The target is a DUF2853 domain-containing protein from Pseudomonadota.

Target sequence: MADISEYKEALAKHTASINDAALAKMASTYALVMSNRDARNVSCGDAAEKETVRNNFLKKKLGLTDADADLDAAVEAVCVTMKEERMKNRIVFYYLLAEKYNKLGVFA

Starting binder, a nanobody numbered sequentially along its chain: EVQLVESGGGLVQPGGSLRLSCAASGRTISTYDLAWYRQAPGKGRELVAGISSDGGTVYADSVKGRFTISRDNAKNTLYLQMNSLRPEDTAVYYCAAVRREPYYDLDPDDEDEFYWGQGTLVTVSS

This is the structural model for those sequences.
Amino acid sequence: MADISEYKEALAKHTASINDAALAKMASTYALVMSNRDARNVSCGDAAEKETVRNNFLKKKLGLTDADADLDAAVEAVCVTMKEERMKNRIVFYYLLAEKYNKLGVFA
Amino acid sequence: EVQLVESGGGLVQPGGSLRLSCAASGRTISTYDLAWYRQAPGKGRELVAGISSDGGTVYADSVKGRFTISRDNAKNTLYLQMNSLRPEDTAVYYCAAVRREPYYDLDPDDEDEFYWGQGTLVTVSS
């Protein structure tokens, strides 16, 4: 997809090695979400949105069984990592979480 | 509850065109994000095109420039105009509506996130 190059550019600021296959699959999986202006970015100031990331992405999609407090801390850590980006692209955000937990293989 | 009924499928030659319709009932579709998915024999269901309630669109790379998604909120209907059809477009095409907001983690394998139609078969063959 043409949009993957923008994700790679943003990810290069935060990680040295990008798994192109996983990124492409992730972009495909969330393509409909990215079509909605209100859904394409993660709002780190919205506690309900961060809870959705924990429950629907970390627990459900990635299959993580970590304690909620630990998963919330991971979400917050990515918020800090992306602090210089006013608009925190959801694909970039999700990729960094999956990378942190060595779960990019879910998207291979 | 939203009920979705697809129509317009059929047999068409390569290079031909079809227009799929998805009539909705039960609720108006004006606030829903909508999509067309397709499933070819032996494959998983894949997103073809999506249109958000705010008018944003997305297309699978394989259909960009050939397919156009649109909605007519007054008629409560979603459309897919399919041009320059190829044999690899052969599939059952499904209309879908995102069940509720927020929908930050849509996955086509999670049927609980969508209302689904029953599908319409498109066959592209000479």

All structures and binding effects described here are predicted by computation, not measured in a laboratory.

Would A35L with I51W be a gain or a loss for binding to the target?

A predicted loss, so the starting sequence remains the working design. Binder Ala35 in CDR1 rests against target Leu32, which binder Ile51 in CDR2 only grazes. With both enlarged, the binder cannot be placed reliably on the target. Crowding is a plausible cause, though neither edit can be singled out.

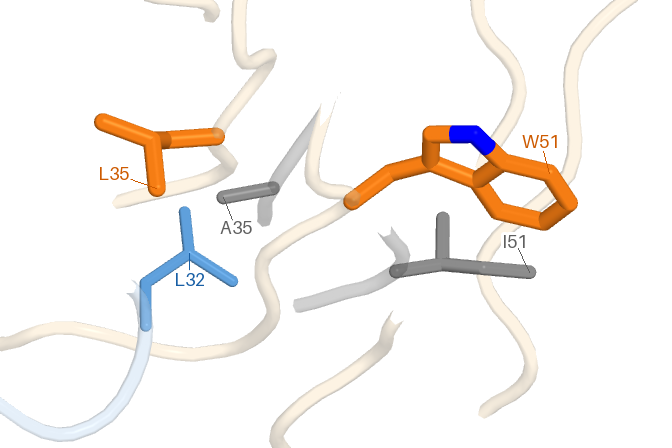
A35L and I51W beside target Leu32, with old side chains in gray, new ones in orange and the target residue in blue. Only one of the repeated predictions is pictured each time, with dashes for its possible hydrogen bonds; the text counts only contacts that most of the models share.

How does A35I alter the way the binder recognises the target?

Predicted recognition is about as good as before, and the edit is not kept. Isoleucine lies against target Leu32 as alanine does, but the binder shifts. Its Ser52 and Val58 move onto Leu32 and away from target Asn36 and Ser35, respectively. The extra bulk seems to be accommodated by trading contacts.

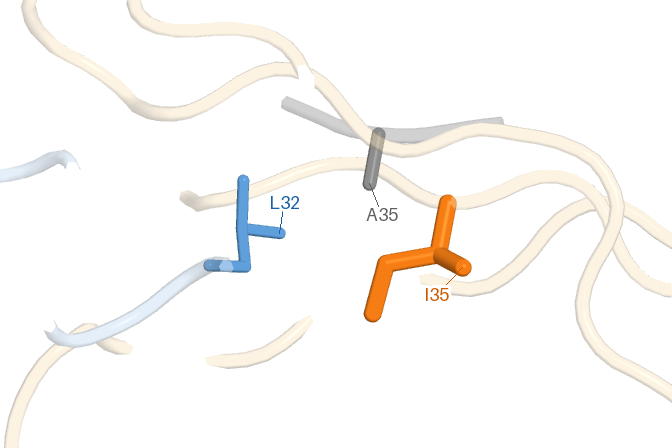
A35I beside target Leu32.

Is the Y103T variant a stronger or weaker binder than the working design?

Neither: it is predicted to be about on par, and is set aside. Binder Tyr103 in CDR3 has no lasting contact here, and threonine only brushes target Val33, Asn36 and Ala39. The salt bridge from binder Asp107 to target Lys61 disappears without an evident net cost.

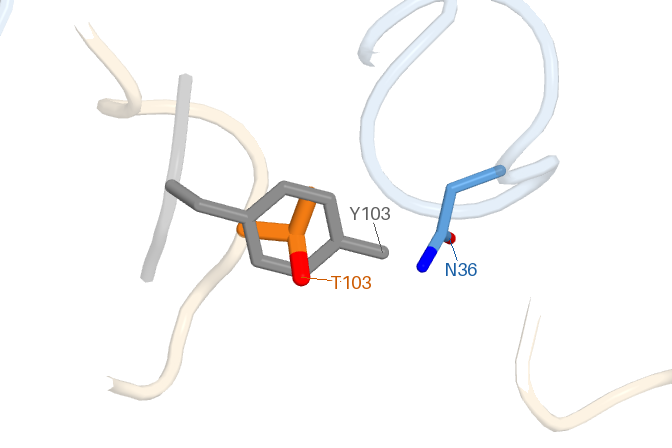
Y103T with target Asn36.

What would you expect S52G and D110L to do to the strength of binding, if anything?

Probably nothing, by the prediction, so neither is adopted. Binder Ser52 leans on target Asn36, whereas glycine makes a backbone-to-backbone hydrogen bond with target Ser35. Binder Asp110 forms a salt bridge with target Lys60, which the uncharged leucine hardly reaches. A gain and a loss may be cancelling.

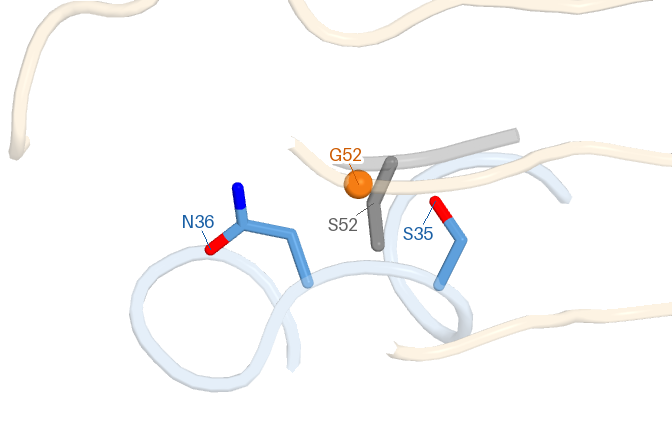
S52G with target Ser35 and Asn36.

Would Y104R with L106G be a gain or a loss for binding?

A predicted gain, and this variant becomes the working design. Binder Tyr104 lies against target Ala39, Glu49 and Arg90, and binder Leu106 against target Val33. Both replacements make only glancing contact.

Elsewhere in CDR3, Asp107 settles against target Lys61, Asp112 takes over Glu113's salt bridge to target Lys60, and Glu113 hydrogen-bonds to target Asn56. The benefit may come from letting the loop lie differently, as a flexible glycine could, but the two edits share the credit.

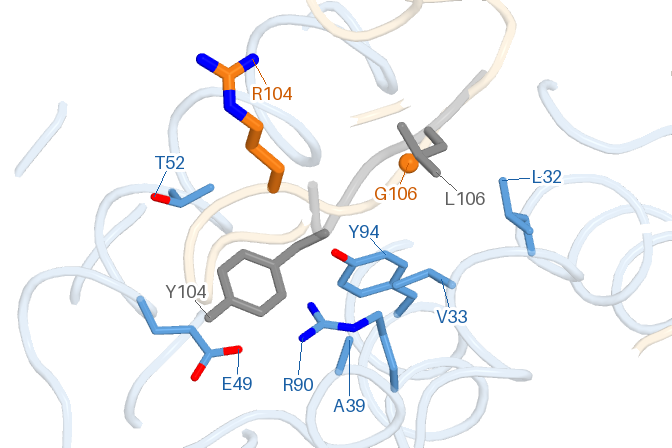
Y104R and L106G among target residues including Val33, Ala39, Glu49, Thr52 and Arg90.

How do V58I and Y103N alter recognition of the target?

Predicted recognition worsens, and both are dropped. Isoleucine at binder position 58 meets target Ala31 and Ser35 just as valine does. Binder Tyr103 now rests on target Ala48 and Glu49, with a backbone hydrogen bond to Thr52. Asparagine gives up that packing, and the backbone bond moves to target Asn56. Binder Asp54 also loses its hydrogen bond to the backbone of target Arg37. Either loss could contribute.

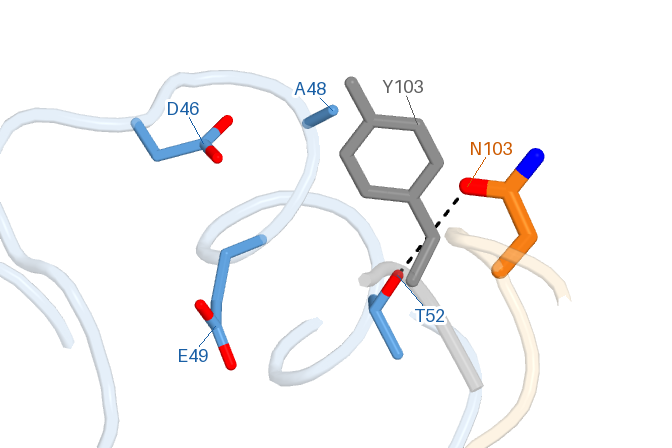
Y103N with target Asp46, Ala48, Glu49 and Thr52.

Is the variant with D33I and G50K a stronger or weaker binder than the working design?

Much weaker in the prediction, so it is discarded. Binder Asp33 touches target Leu32 and hydrogen-bonds to target Asn36, while binder Gly50 just grazes Leu32. The variant has no dependable bound arrangement. An isoleucine side chain cannot make that hydrogen bond, and a long, charged lysine may not fit where glycine sits.

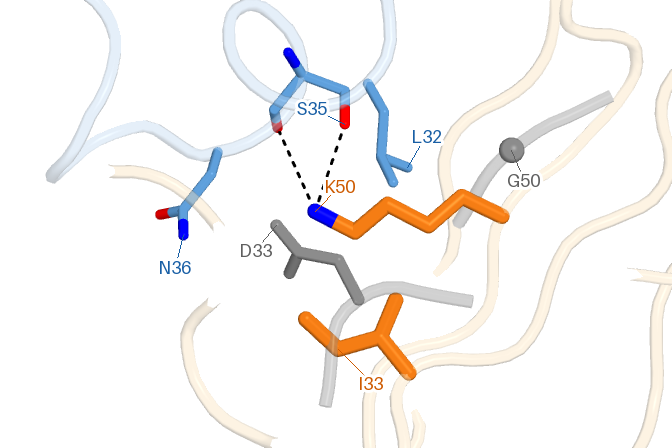
D33I and G50K with target Leu32, Ser35 and Asn36.

What would you expect R100Y and P108V to do to binding?

They are predicted to weaken it greatly, and neither is kept. In CDR3, Arg100 lies against target Asn36 and Ala39, and Pro108 against target Thr29. After the edits, the binder's position is too uncertain to assign contacts. Proline restricts the backbone, so its removal may unsettle the loop, but the tyrosine could also be responsible.

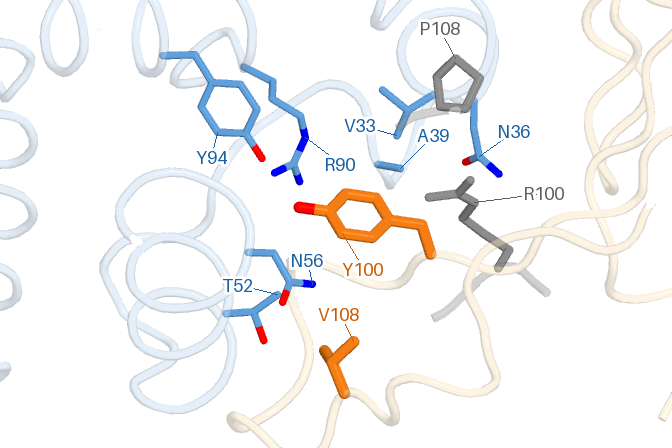
R100Y and P108V overlaid on the earlier design's pose, with target residues including Val33, Asn36 and Ala39.

Would D54L with E113Y be a gain or a loss for binding?

A predicted loss, leaving the working design as it is. Binder Asp54 in CDR2 holds target Arg37 through a salt bridge and a hydrogen bond to its backbone. Leucine instead meets target Asp38, an unpromising partner for a hydrocarbon. Binder Glu113 hydrogen-bonds to target Asn56, whereas tyrosine finds no regular partner. A new salt bridge from binder Arg100 to Asp38 apparently fails to compensate.

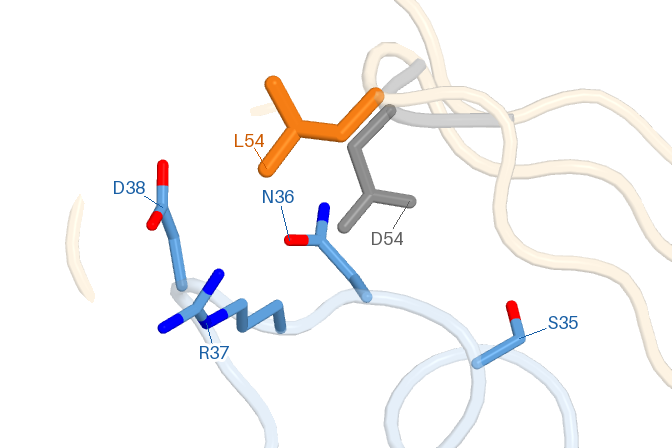
D54L with target Ser35, Asn36, Arg37 and Asp38.

How do R100W and E101D alter the way the binder recognises the target?

Predicted recognition improves greatly, and both edits enter the working design. Binder Trp100 keeps arginine's contacts with target Asn36 and Ala39 and extends to Leu32 and Val33, nonpolar side chains that suit a broad aromatic ring. Nearby, binder Pro102 gains packing with target Ala48 and Glu49 and a backbone hydrogen bond to Thr52, although some CDR2 contacts fall away.

Binder position 101 has no consistent contact before or after. Tryptophan is therefore the likelier contributor, though it is not tested alone.

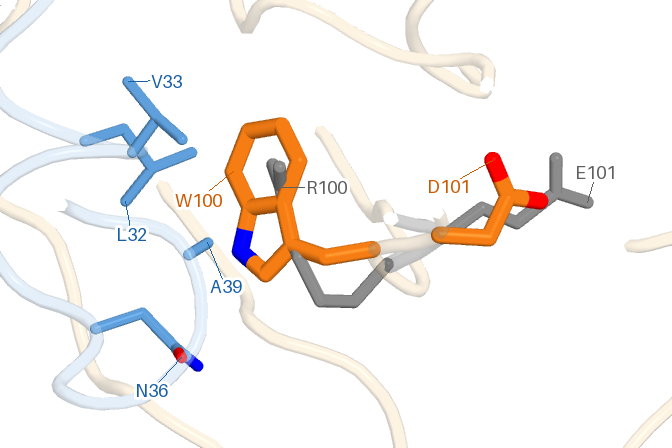
R100W and E101D with target Leu32, Val33, Asn36 and Ala39.

Is the P102R variant a stronger or weaker binder than the working design?

Stronger, as modelled, and the edit is carried forward. Binder Pro102 sits against target Asp46, Ala48 and Glu49, an acidic patch to which it offers no charge. Arginine forms a salt bridge with Asp46 while retaining the Ala48 contact and the backbone hydrogen bond to target Thr52. Charge pairing probably helps, as may new contacts from binder Asp105 to target Tyr94 and from binder Leu47 to target Leu32.

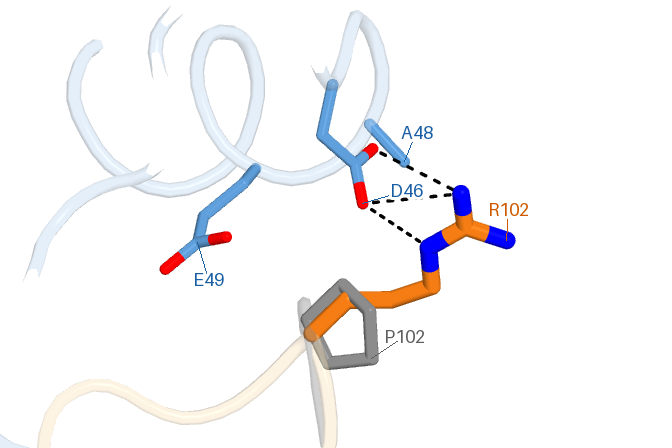
P102R with target Asp46, Ala48 and Glu49.

What would you expect D33H and R104Y to do to the strength of binding?

They are expected to weaken it sharply, and are left behind. Histidine at binder position 33 still touches target Asn36 but lacks aspartate's hydrogen bond. At binder position 104, arginine skims target Thr52 and Arg90, and tyrosine just as lightly skims Val33, Thr52 and Asn56. The lost hydrogen bond is the more obvious suspect, although binder Leu47 also leaves target Leu32.

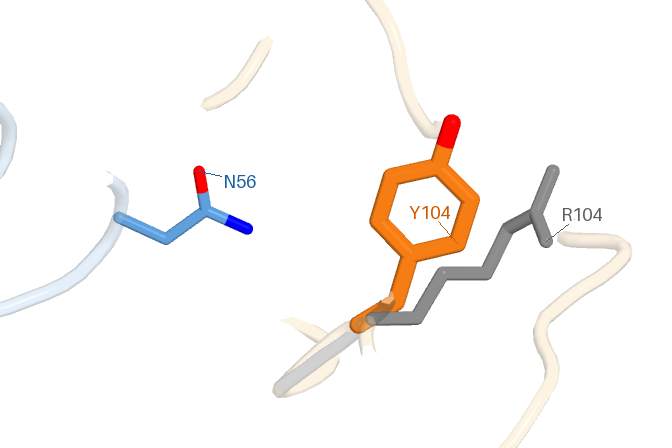
R104Y with target Asn56.

Would D33N alone be a gain or a loss for binding?

A large predicted loss, so binder Asp33 stays. Asparagine is almost the same size but neutral, and it rests on target Leu32 instead of hydrogen-bonding to target Asn36. Binder Trp100 comes away from target Leu32 and Val33, and binder Leu47 from Leu32. This single edit suggests that the carboxylate helps align the surrounding nonpolar contacts.

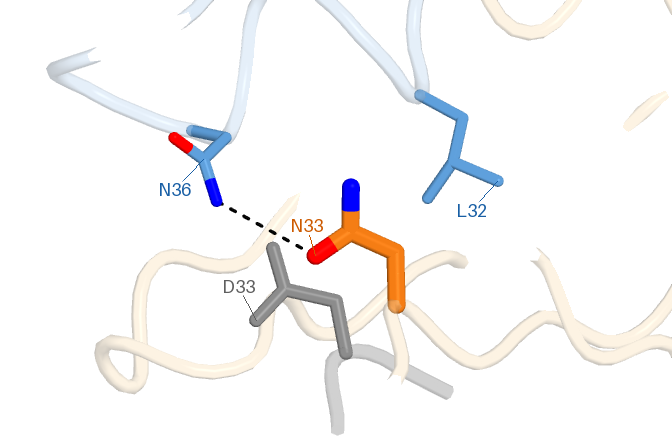
D33N with target Leu32 and Asn36.

How do G50E and D107A alter recognition of the target?

Predicted recognition becomes far worse, and the pair is rejected. Binder Asp107 lies against target Tyr30 and forms a salt bridge with target Lys61, which alanine cannot do. Glutamate adds bulk and charge where binder Gly50 approaches target Leu32. No trustworthy complex emerges, so the contacts cannot show which matters more.

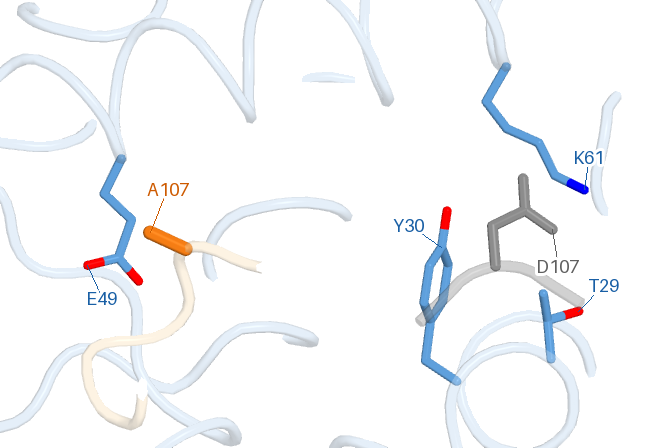
D107A overlaid on the earlier design's pose, with target Thr29, Tyr30, Glu49 and Lys61.

Is the variant with V98L and D107S a stronger or weaker binder than the working design?

Far weaker, as computed, and it goes no further. Serine at binder position 107 only brushes target Thr29 and Lys61, losing aspartate's salt bridge and its packing on target Tyr30. Leucine at binder position 98 loses valine's faint contact with target Leu32, and binder Leu47 and Trp100 also part from that residue. Both the missing charge and the disturbed packing may count.

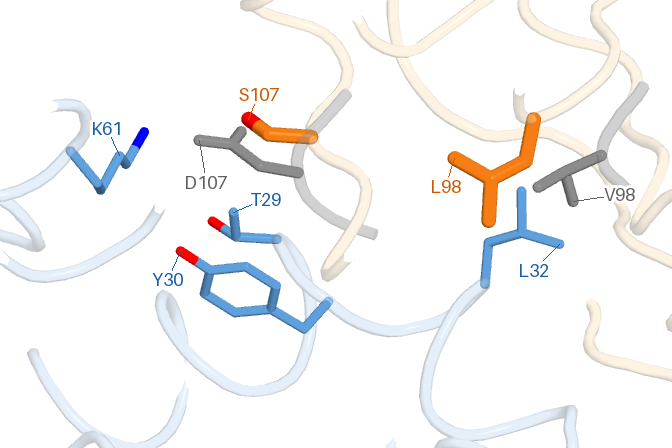
V98L and D107S with target Thr29, Tyr30, Leu32 and Lys61.

What would you expect G50E and E113H to do to binding, if anything?

Probably weaken it a great deal, according to the prediction, so neither is retained. The edits replace binder Gly50, near target Leu32, and binder Glu113, which hydrogen-bonds to target Asn56. As in the other variants with a long, charged residue at position 50, no reliable binding arrangement appears. That pattern suggests a lack of room, although a second edit is present each time.

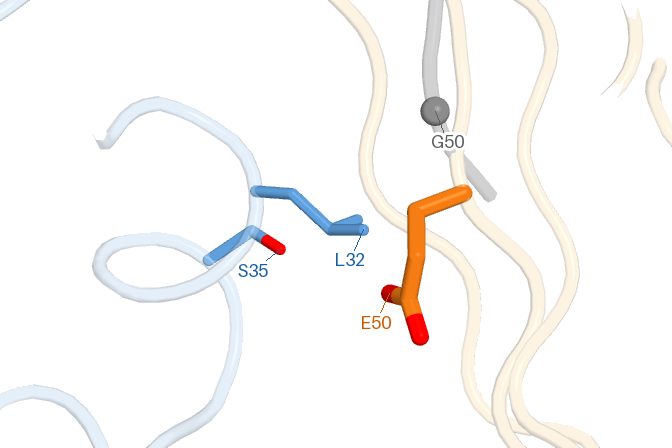
G50E with target Leu32 and Ser35.

Would G106Q be a gain or a loss for binding to the target?

A large loss in the prediction, so glycine remains. Binder Gly106 lightly touches target Thr29, Tyr30 and Val33. Glutamine does more locally, pressing against target Leu32 and Val33 and hydrogen-bonding to the Val33 backbone. However, binder Trp100 loses its hold on target Leu32, Val33 and Ala39. The new side chain appears to compete with tryptophan for the same surface.

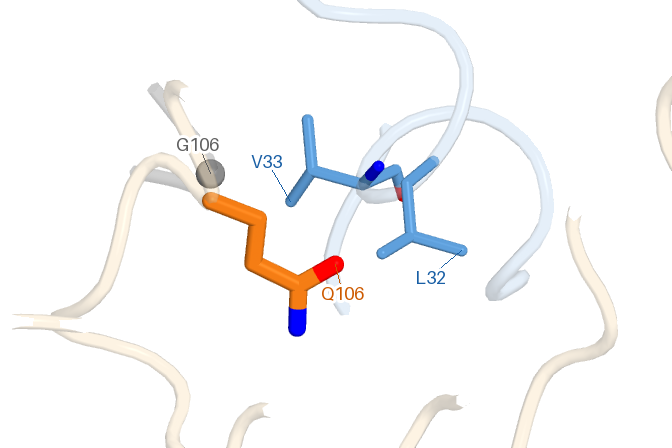
G106Q with target Leu32 and Val33.

How do W100Y and D110N alter the way the binder recognises the target?

Predicted recognition worsens, and the working design stands. The smaller ring at binder position 100 still meets target Val33, Asn36 and Ala39 but no longer reaches Leu32. Asparagine at binder position 110 stays against target Lys60 without aspartate's salt bridge. Binder Arg102 also loses its pairing with target Asp46. The cost cannot be divided between the edits.

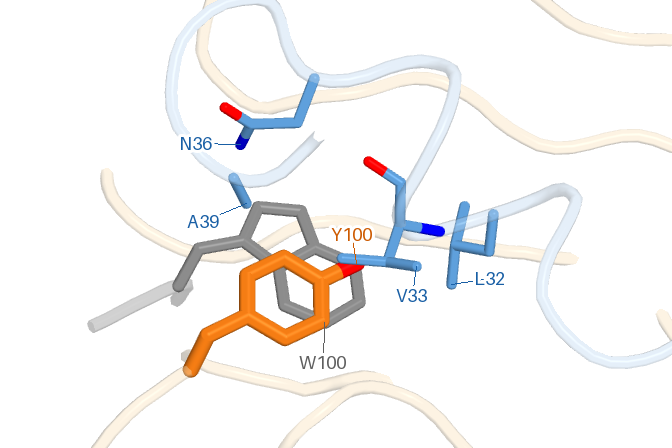
W100Y with target Leu32, Val33, Asn36 and Ala39.

Is the D105G variant a stronger or weaker binder than the working design?

It is predicted to be much weaker, and is not adopted. Binder Asp105 both rests against target Tyr94 and hydrogen-bonds to it, whereas glycine merely grazes target Tyr30, Val33 and Tyr94. Binder Trp100 also slips off target Leu32, Val33 and Asn36. The aspartate may therefore anchor the loop as well as supply a contact.

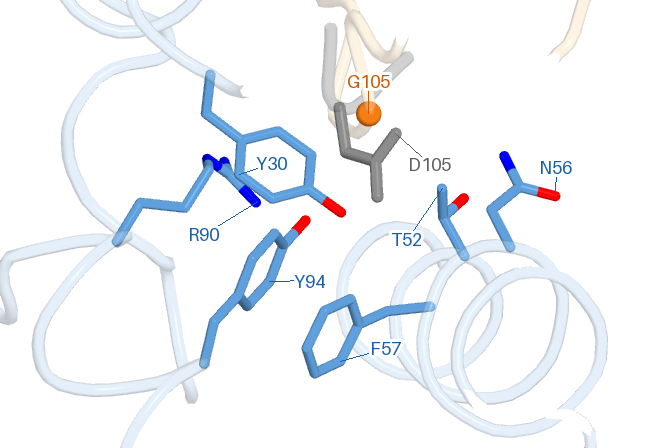
D105G among target residues including Tyr30, Asn56 and Tyr94.

Which design comes out best overall?

The one carrying R100W, E101D, P102R, Y104R and L106G. It is predicted to bind far better than the starting nanobody, and its interface is modelled with confidence.

Final sequence: EVQLVESGGGLVQPGGSLRLSCAASGRTISTYDLAWYRQAPGKGRELVAGISSDGGTVYADSVKGRFTISRDNAKNTLYLQMNSLRPEDTAVYYCAAVRWDRYRDGDPDDEDEFYWGQGTLVTVSS

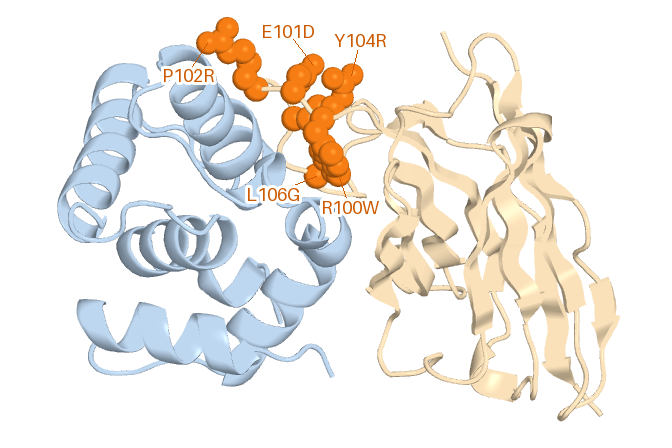
The whole final complex, with the target in pale blue, the binder in pale orange and side chains that differ from the start as orange spheres.

What does this target want from a binder?

The predictions favor nonpolar cover over target Leu32 and Val33. Binder Trp100 spans both, while binder Ala35, Phe114 and framework Leu47 gather around Leu32. Beside this patch, they favor aspartate at binder position 33 to hydrogen-bond with target Asn36, aspartate at 105 for target Tyr94, and arginine at 102 for target Asp46. Single edits support each of these three choices.

Acidic binder residues also suit the target's lysines, with Asp107 and Asp109 facing Lys61 and Asp110 facing Lys60. The evidence here is less direct, since some variants lose one of these salt bridges at no net cost. Binder Glu113 and Tyr103 add hydrogen bonds to target Asn56.

The predictions favor keeping glycine at binder positions 50 and 106. They argue against long, charged residues at 50, against even a close neutral substitute for Asp33, and against new contacts that come at the price of displacing Trp100.